An arginine near the end of this target's chain, on a helix, draws more of the starting binder around it than any other target residue: four binder residues touch it. The target is a toxin from Slackia, and the sequence shown may be only one domain of it. The binder is a nanobody, numbered here straight along its chain.

Target: MAKHKDKGRFRLIRGEKIPNEYLEDSKIRFEYDPRKSNQDMEKHGIDFEEAQALWGDPRKLEMHSEYKGEYRFAVIGNLSDGLWVAIATYRGEIVRIISVRKAARKEVAFYDREIYRIGI

Starting binder: QVQLQESGGGLVQAGGSLRLSCAASGSISRFNPMGWYRQAPGKQRELVAAINSYGITRYANSVKGRFTISRDNAANTVYLQMNSLKPEDTAVYYCNVFALGPDLDIDEYWGQGTQVTVSS

A model of the two together, with the target as the first chain:
């Protein structure tokens, strides 16, 4: 199984989730709690509709972990006003956005270092 | 939260080979960026090889063509195949990983290191 189609952000190839940059047509499906989206809009100046643009950043990075029995990941990438972090999980083939915030100073430093490693 | 264990170091004659292993456990996935660093006495720790969440690899110029980083995603293990070893490769070799920590911040985790000694 070398390729697949899906309705969302990722493709499954024998149990592996394929990173976002392989979903070139951007047919990623998102869900979220609207109240949390409004809270993050008031707190950080971005809601979860706008945050979906992070998945279109070709230089985004993903960090994964298990959290309370759920597979969670962070996407760190650029929007028009700087570097942002979205916390998400999967609900089947749907990406559920849990929270969004600006990257902390240590995360900016990590991102800059990691991009340099990848670029060379 | 994340534990890394390096192994495979030892004493080898110049021109020889070693294969280092780094097993990751804890809140980790097969998509986390991982790398190998080394530190010789009196010197700063330096990058040797890295593999990012997308499988793209990078090498220090001093090891290109001699060292190969690879990853066994099923075992959460990264390897460093070191061929054509030189006395200048003598160092403690450290594995690292970037992962989403319990506070949902992106953090860097390090192993304890494994000694590689190349005799002339």
């Amino acid at each position: 199984m070398a390729k697949h189609k899906d309705k969302g952000r990722f493709r499954l190839i024998r149990g592996e989730k394929i990173p976002n940059e392989y979903l070139e047509d951007s047919k990623i499906r998102f869900e979220y709690d609207p109240r949390k989206s409004n809270q993050d809009m008031e707190k950080h100046g971005i809601d979860f509709e706008e945050a979906q643009a992070l998945w279109g950043d070709p230089r985004k990075l993903e960090m994964h972990s298990e959290y309370k029995g759920e597979y969670r990941f962070a996407v760190i990438g650029n929007l028009s006003d700087g570097l942002w972090v979205a916390i998400a999980t999967y609900r089947g083939e749907i990406v559920r956005i849990i929270s969004v915030r600006k990257a902390a100073r240590k995360e900016v430093a990590f991102y800059d270092r990691e991009i340099y490693r990848i670029g060379i | 939260q994340v534990q890394l264990q390096e192994s495979g170091g030892g004493l080898v004659q110049a021109g020889g080979s070693l294969r280092l292993s780094c097993a990751a456990s804890g809140s980790i996935s097969r998509f986390n960026p991982m790398g190998w660093y080394r530190q010789a006495p009196g010197k700063q720790r330096e990058l040797v090889a890295a593999i990012n969440s997308y499988g793209i690899t990078r090498y220090a110029n001093s090891v290109k063509g001699r060292f190969t980083i690879s990853r066994d995603n099923a075992a959460n293990t990264v390897y460093l195949q070191m061929n054509s070893l030189k006395p200048e490769d003598t160092a403690v070799y450290y594995c690292n990983v970037f992962a989403l920590g319990p506070d949902l911040d992106i953090d860097e985790y390090w192993g304890q290191g494994t000694q590689v000694t190349v005799s002339s």

That arginine is R117. The binder's M34 reaches it with a backbone H-bond, L47 and A50 pack against it, and R58 both packs on it and H-bonds to its backbone. The rest of the site is mixed. A greasy stretch, M63, F73, A74, I76, I87 and F110, meets F98, L100, L104 and I106 from the binder's CDR3. Around it lie charges: target R101 and K106 face binder D105 and D107, and target R113 pairs with binder E108. Structures and outcomes alike come from a computer model judging predicted interfaces; nothing here is measured.

What happens if R58N in CDR2 is joined by two CDR3 mutations that remove acids, as R58N + D105R + D107N? The mutant scores above the starting design, and all three mutations carry forward as the working design. N58 keeps both the packing on R117 and the H-bond to its backbone. Meanwhile the salt bridges from D105 and D107 to R101 and K106 disappear, and R105 makes only slight contact with R101 and E107. The binder also shifts on the target. One possible help is that R58N removes a positive charge sitting beside R117, but the contacts don't settle it, and the three mutations can't be separated.

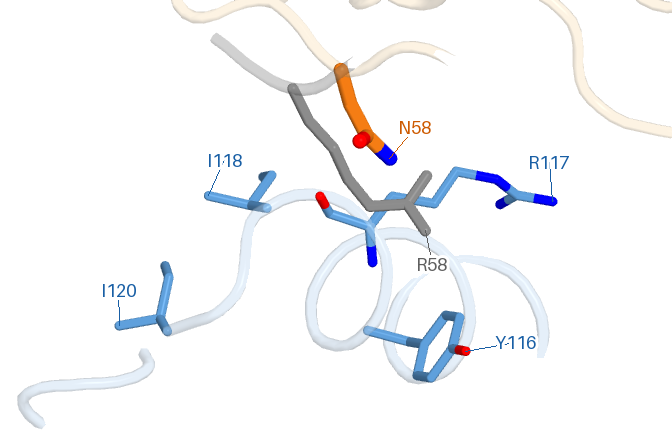
R58N beside target residues Y116, R117, I118 and I120, with the old side chain in gray, the new one in orange and the target in blue. Each close-up shows one of several predicted models, with close polar atoms joined by dashes; the text counts only contacts that most of the models share.

Can the tip of CDR3 be rebuilt with F98W + A99M + L100D? This mutant is far less likely to bind, by the model, and the working design stays. Before the change, F98 packs on M63 and F110, A99 grazes M63, and L100 lies against S65, R72, F73 and A74 while its backbone H-bonds to S65. Afterwards the model finds no placement it trusts. An acid facing F73 and A74 is a plausible cause, though the three changes come together and none can be blamed alone.

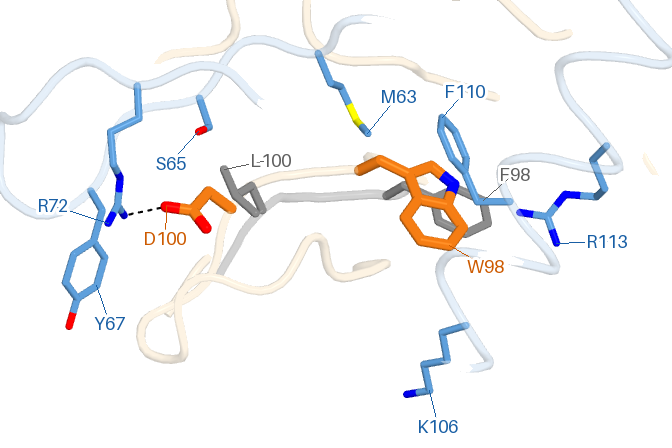
F98W and L100D, drawn with target residues including M63, S65, R72 and F110.

What does a negative charge do at the edge of CDR1, with S29D? It scores level with the working design, which is kept unchanged. S29 packs on the target's S65; D29 packs on H64 instead, and N52 picks up contact with I118. One small polar side chain replaces another here, which may be why so little changes.

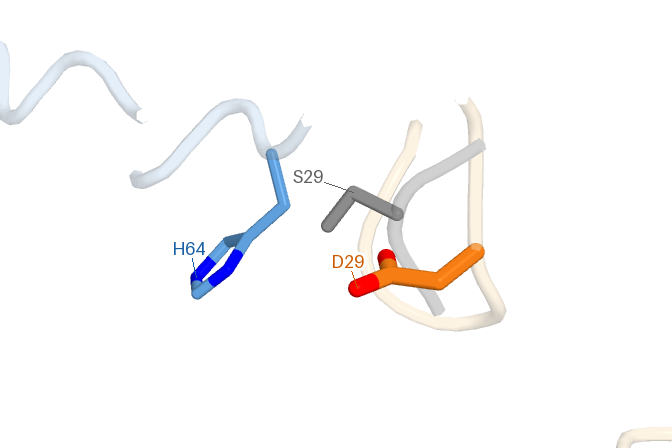
S29D near target residue H64, with the old binder laid onto the new pose.

How much does the side chain of L100 matter on its own? L100G strips it away, and the mutant underperforms the working design in silico, a plain loss but not among the largest. The working design stays. L100 covers S65, R72, F73 and A74, and glycine has no side chain to cover anything. The likely reason is that lost greasy contact; the model no longer places the binder with confidence.

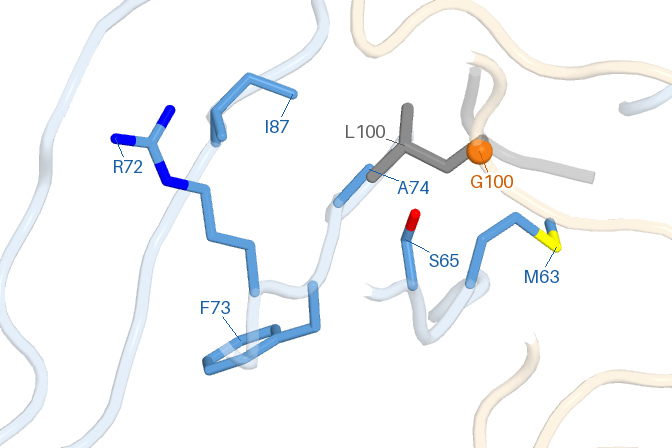
L100G, with target residues M63, S65, R72, F73, A74 and I87.

Does an acid help further along CDR3, with P102E? The predicted binding is about unchanged, and the mutation is not kept. P102 packs on the target's Y67. E102 still does, and adds an H-bond to Y67, while R30 gains packing on S65. The extra contacts bring no predicted benefit, and nothing in them explains why.

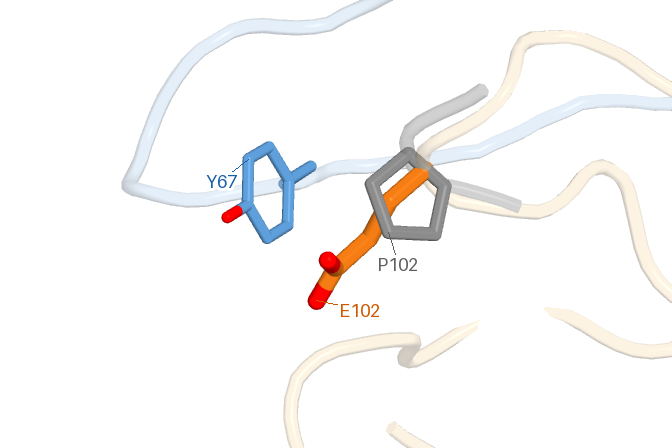
P102E beside target residue Y67.

What if two light contacts are trimmed while an acid enters CDR3, as in R30T + N52S + L100D? The mutant is predicted to bind far more weakly, so the working design stands. R30 only brushes Y71 and N52 only brushes I118, whereas L100 has broad contact with S65, R72, F73 and A74. No dependable pose remains. The charge at position 100 is the likelier culprit, since it replaces the largest contact, but this mutant doesn't isolate it.

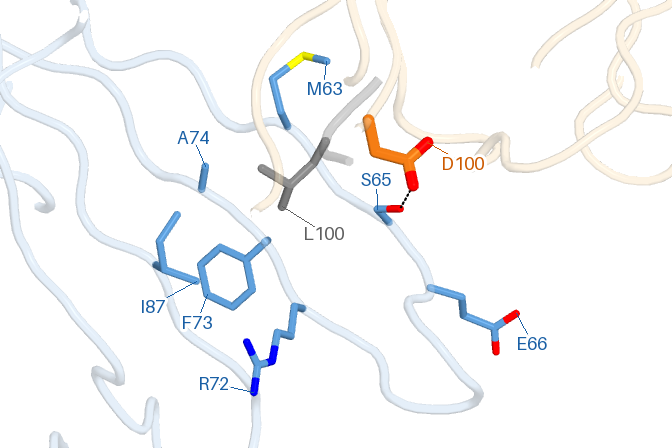
L100D, drawn with target residues including S65, R72, F73, A74 and I87.

Would a longer acid at position 100 do better, perhaps by reaching the target's R72? L100E alone falls far below the working design, which remains in place. The old leucine packs on R72 as well as on S65, F73 and A74, yet the new side chain leaves the model without a trusted pose. The drop is larger than with L100G, which suggests that a charge among these greasy neighbors costs more than an empty space.

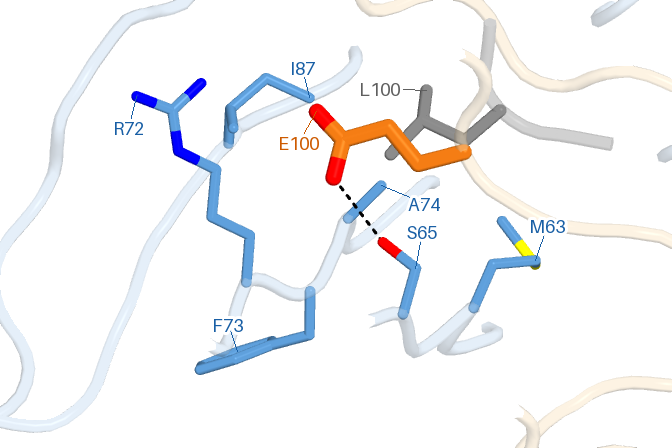
L100E, with target residues M63, S65, R72, F73, A74 and I87.

Can CDR1 take a slightly larger polar residue, with S27N? It can: the mutant scores about the same, and the working design is left as it was. Both S27 and N27 pack on the target's Y67. Elsewhere, N32 gains packing on H64 and an H-bond to its backbone, S53 gains an H-bond to the backbone of E62, and P33 lets go of F110. Serine and asparagine are both small, polar and uncharged, so a mild effect is unsurprising.

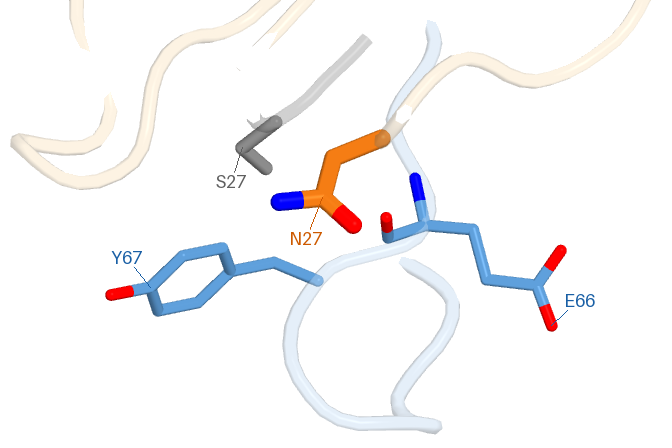
S27N near target residues E66 and Y67.

What follows from changing the CDR1 and CDR2 side of the interface with I28P + P33R + N52M? By the model, this mutant is far less likely to bind, and none of its mutations is kept. I28 and N52 make only faint contact, with E66 and I118, while P33 packs on F110. After the change no pose is reliable. Placing a long, charged arginine where proline meets F110 may be the main problem, but the other two mutations could contribute.

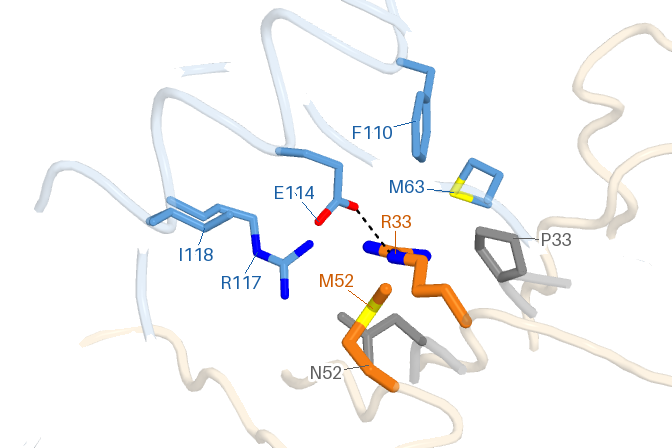
P33R and N52M, with target residues M63, F110, E114, R117 and I118.

Are gentler swaps safer, such as Y54W + L100V + E108D? The mutant scores far below the working design, which again stays. Y54 has no steady target contact at this stage. L100 has its broad greasy patch, and E108 has a salt bridge with the target's R113. Valine is smaller than leucine, and aspartate is shorter than glutamate, so either contact could suffer. With no confident pose to inspect, the loss can't be assigned.

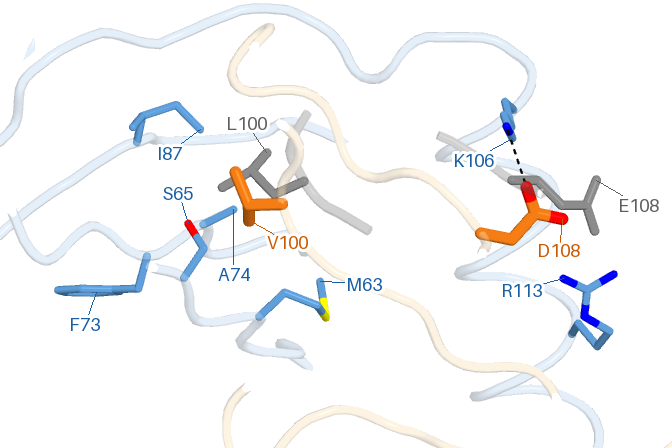
L100V and E108D, drawn with target residues including F73, A74, I87 and R113.

Can an aromatic ring fill the place of L100, tried as Y54R + N96L + L100F? Prediction says this mutant binds far more weakly, and the working design doesn't change. Neither Y54 nor N96 has steady target contact beforehand, so the only established contact being altered is that of L100 with S65, R72, F73 and A74. Phenylalanine is greasy but bulkier, and may not fit there. Since the other two mutations came along, that remains a guess.

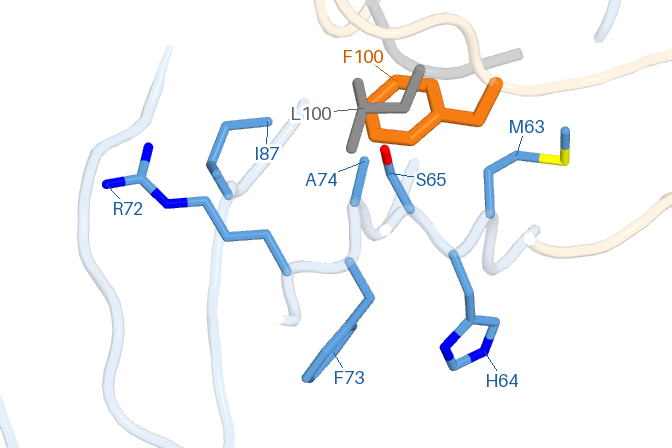
L100F, drawn with target residues including S65, R72, F73, A74 and I87.

Does the hydroxyl of Y54 in CDR2 do any work? Y54F removes it and comes out even with the working design, which is retained. Neither the tyrosine nor the phenylalanine has steady contact with the target in these two models. Losing a polar group that touches nothing would be expected to cost little.

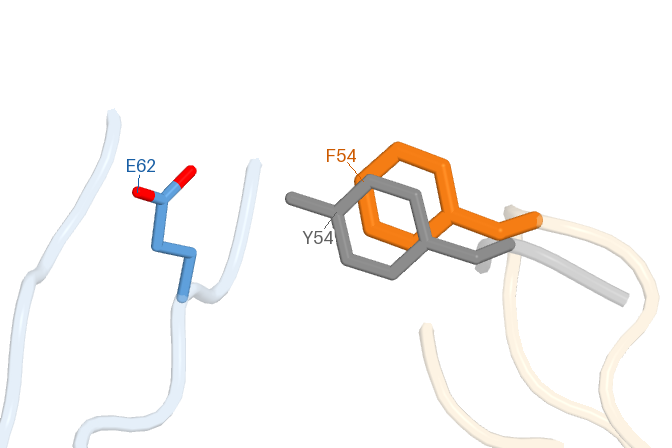
Y54F near target residue E62.

What happens when I106, deep in the CDR3 contact, becomes an aromatic with I106Y? The mutant greatly underperforms the working design in silico, so isoleucine stays. I106 packs on M63, E107 and F110, and its backbone H-bonds to E107. Tyrosine is larger and carries a polar hydroxyl, so it probably suits this greasy spot poorly. The model gives no trustworthy pose to show how it fails.

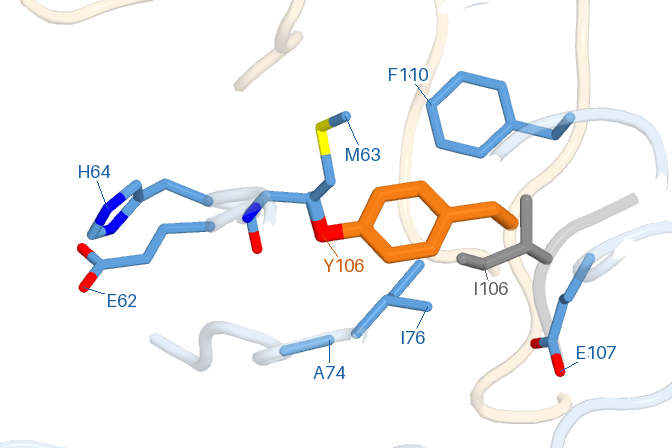
I106Y, drawn with target residues including M63, I76, E107 and F110.

Can a larger greasy side chain next to F98 find something to hold, with A99I? There is no real change in predicted binding, and A99 is kept. A99 lightly touches M63; I99 lightly touches H64 instead. The binder shifts, and N32 gains an H-bond to the backbone of H64. The added bulk finds little target surface, which may be why it brings no gain.

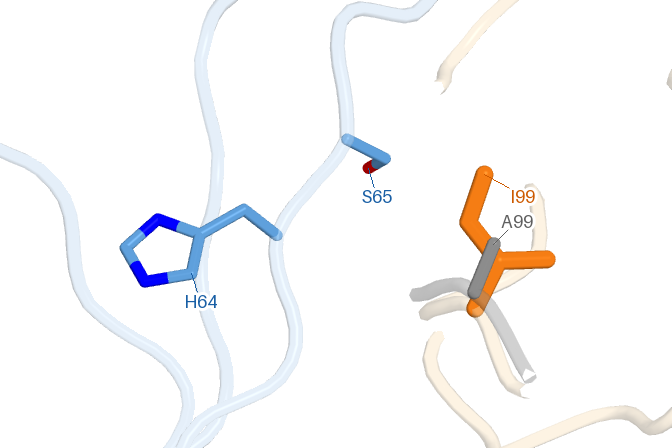
A99I near target residues H64 and S65, with the old binder laid onto the new pose.

Would a small acid be accepted at position 106? I106D scores far below the working design, and the isoleucine remains. The old side chain lies against M63 and F110, with E107 close by. Aspartate brings a negative charge to greasy neighbors and near another acid, a likely reason for the loss. Again the model commits to no pose.

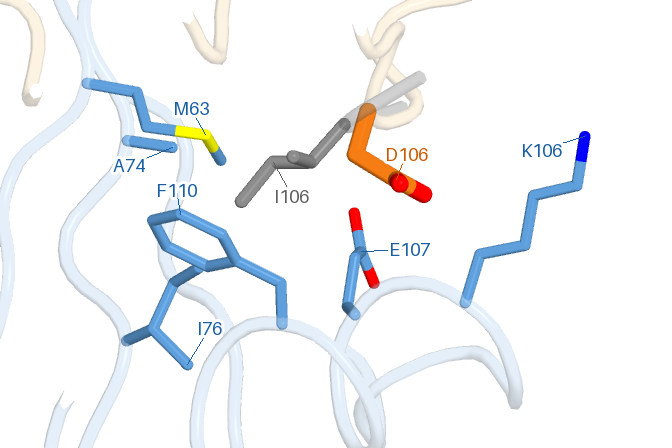
I106D, drawn with target residues including M63, I76, K106, E107 and F110.

Does a longer acid escape that problem by reaching a nearby positive charge, with I106E? By the model it is far less likely to bind, and the working design holds. The contacts given up are the same, with M63, E107 and F110. The charge is the same too, so the same explanation probably applies: the extra length doesn't make up for losing a greasy side chain.

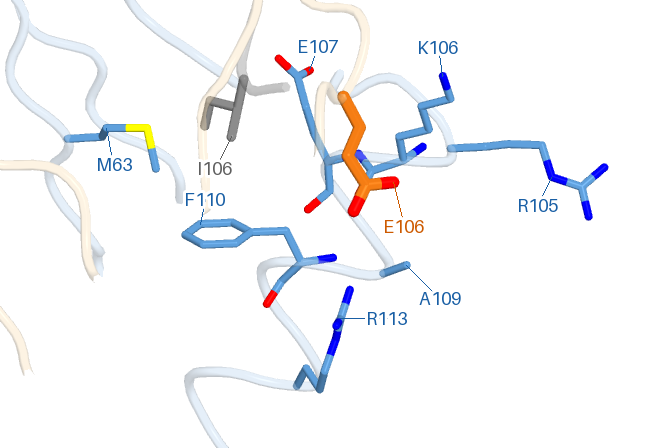
I106E laid onto the earlier design's pose, drawn with target residues including M63, K106, E107, F110 and R113.

What if the aromatic ring of F98 gives way to a smaller greasy side chain, with F98L? This mutant is predicted to bind far more tightly, and F98L joins the working design. F98 packs on M63 and F110; L98 keeps both and adds E114. N32 gains packing on M63 and an H-bond to the backbone of H64, and N52 gains I118. Some contacts go: P33 with F110, N58's packing on R117, and the backbone H-bond from L100 to S65. Leucine's smaller size may let the loop settle better, though the contacts alone don't prove it.

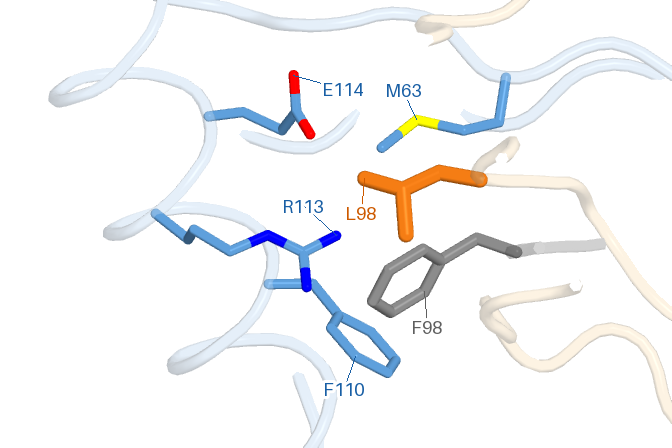
F98L, with target residues M63, F110, R113 and E114.

That last mutant is the best design overall. It carries R58N, D105R, D107N and F98L, and it scores far above the starting design, with moderate confidence in its predicted interface.

Final binder: QVQLQESGGGLVQAGGSLRLSCAASGSISRFNPMGWYRQAPGKQRELVAAINSYGITNYANSVKGRFTISRDNAANTVYLQMNSLKPEDTAVYYCNVLALGPDLRINEYWGQGTQVTVSS

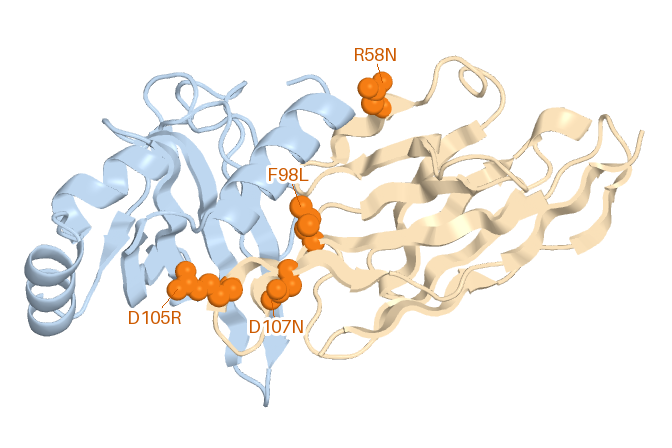
The whole final complex, with the target in pale blue, the binder in pale orange and the side chains that differ from the start as orange spheres.

What does this target want from a binder? The predictions favor a greasy CDR3 core. Position 100 wants leucine, facing F73, A74 and I87: glycine alone costs something and glutamate alone costs far more. Aspartate, valine and phenylalanine fail there too, but only in company with other mutations. Position 106 wants isoleucine against M63 and I76; tyrosine, aspartate and glutamate each fail there alone. Position 98 favors leucine over phenylalanine, against M63 and F110, while tryptophan is tested only within a failing combination.

Around R117, the predictions favor compact partners: L47, A50 and an uncharged N58, which H-bonds to its backbone. Y37 and N96 also H-bond to R117 in the final model. At positions 105 and 107, the acids can be given up as part of the R58N combination, even though their salt bridges go with them; which of the three mutations helps is unknown. E108 is worth keeping for its salt bridge with R113, although its replacement is never tested alone.

The edges are forgiving. S27N, S29D, Y54F, A99I and P102E each leave predicted binding about the same, so these positions offer freedom rather than gain. The clearest thing to avoid is an acid pushed into the greasy center, at position 100 or 106. A new contact at the rim is no promise of tighter predicted binding, either.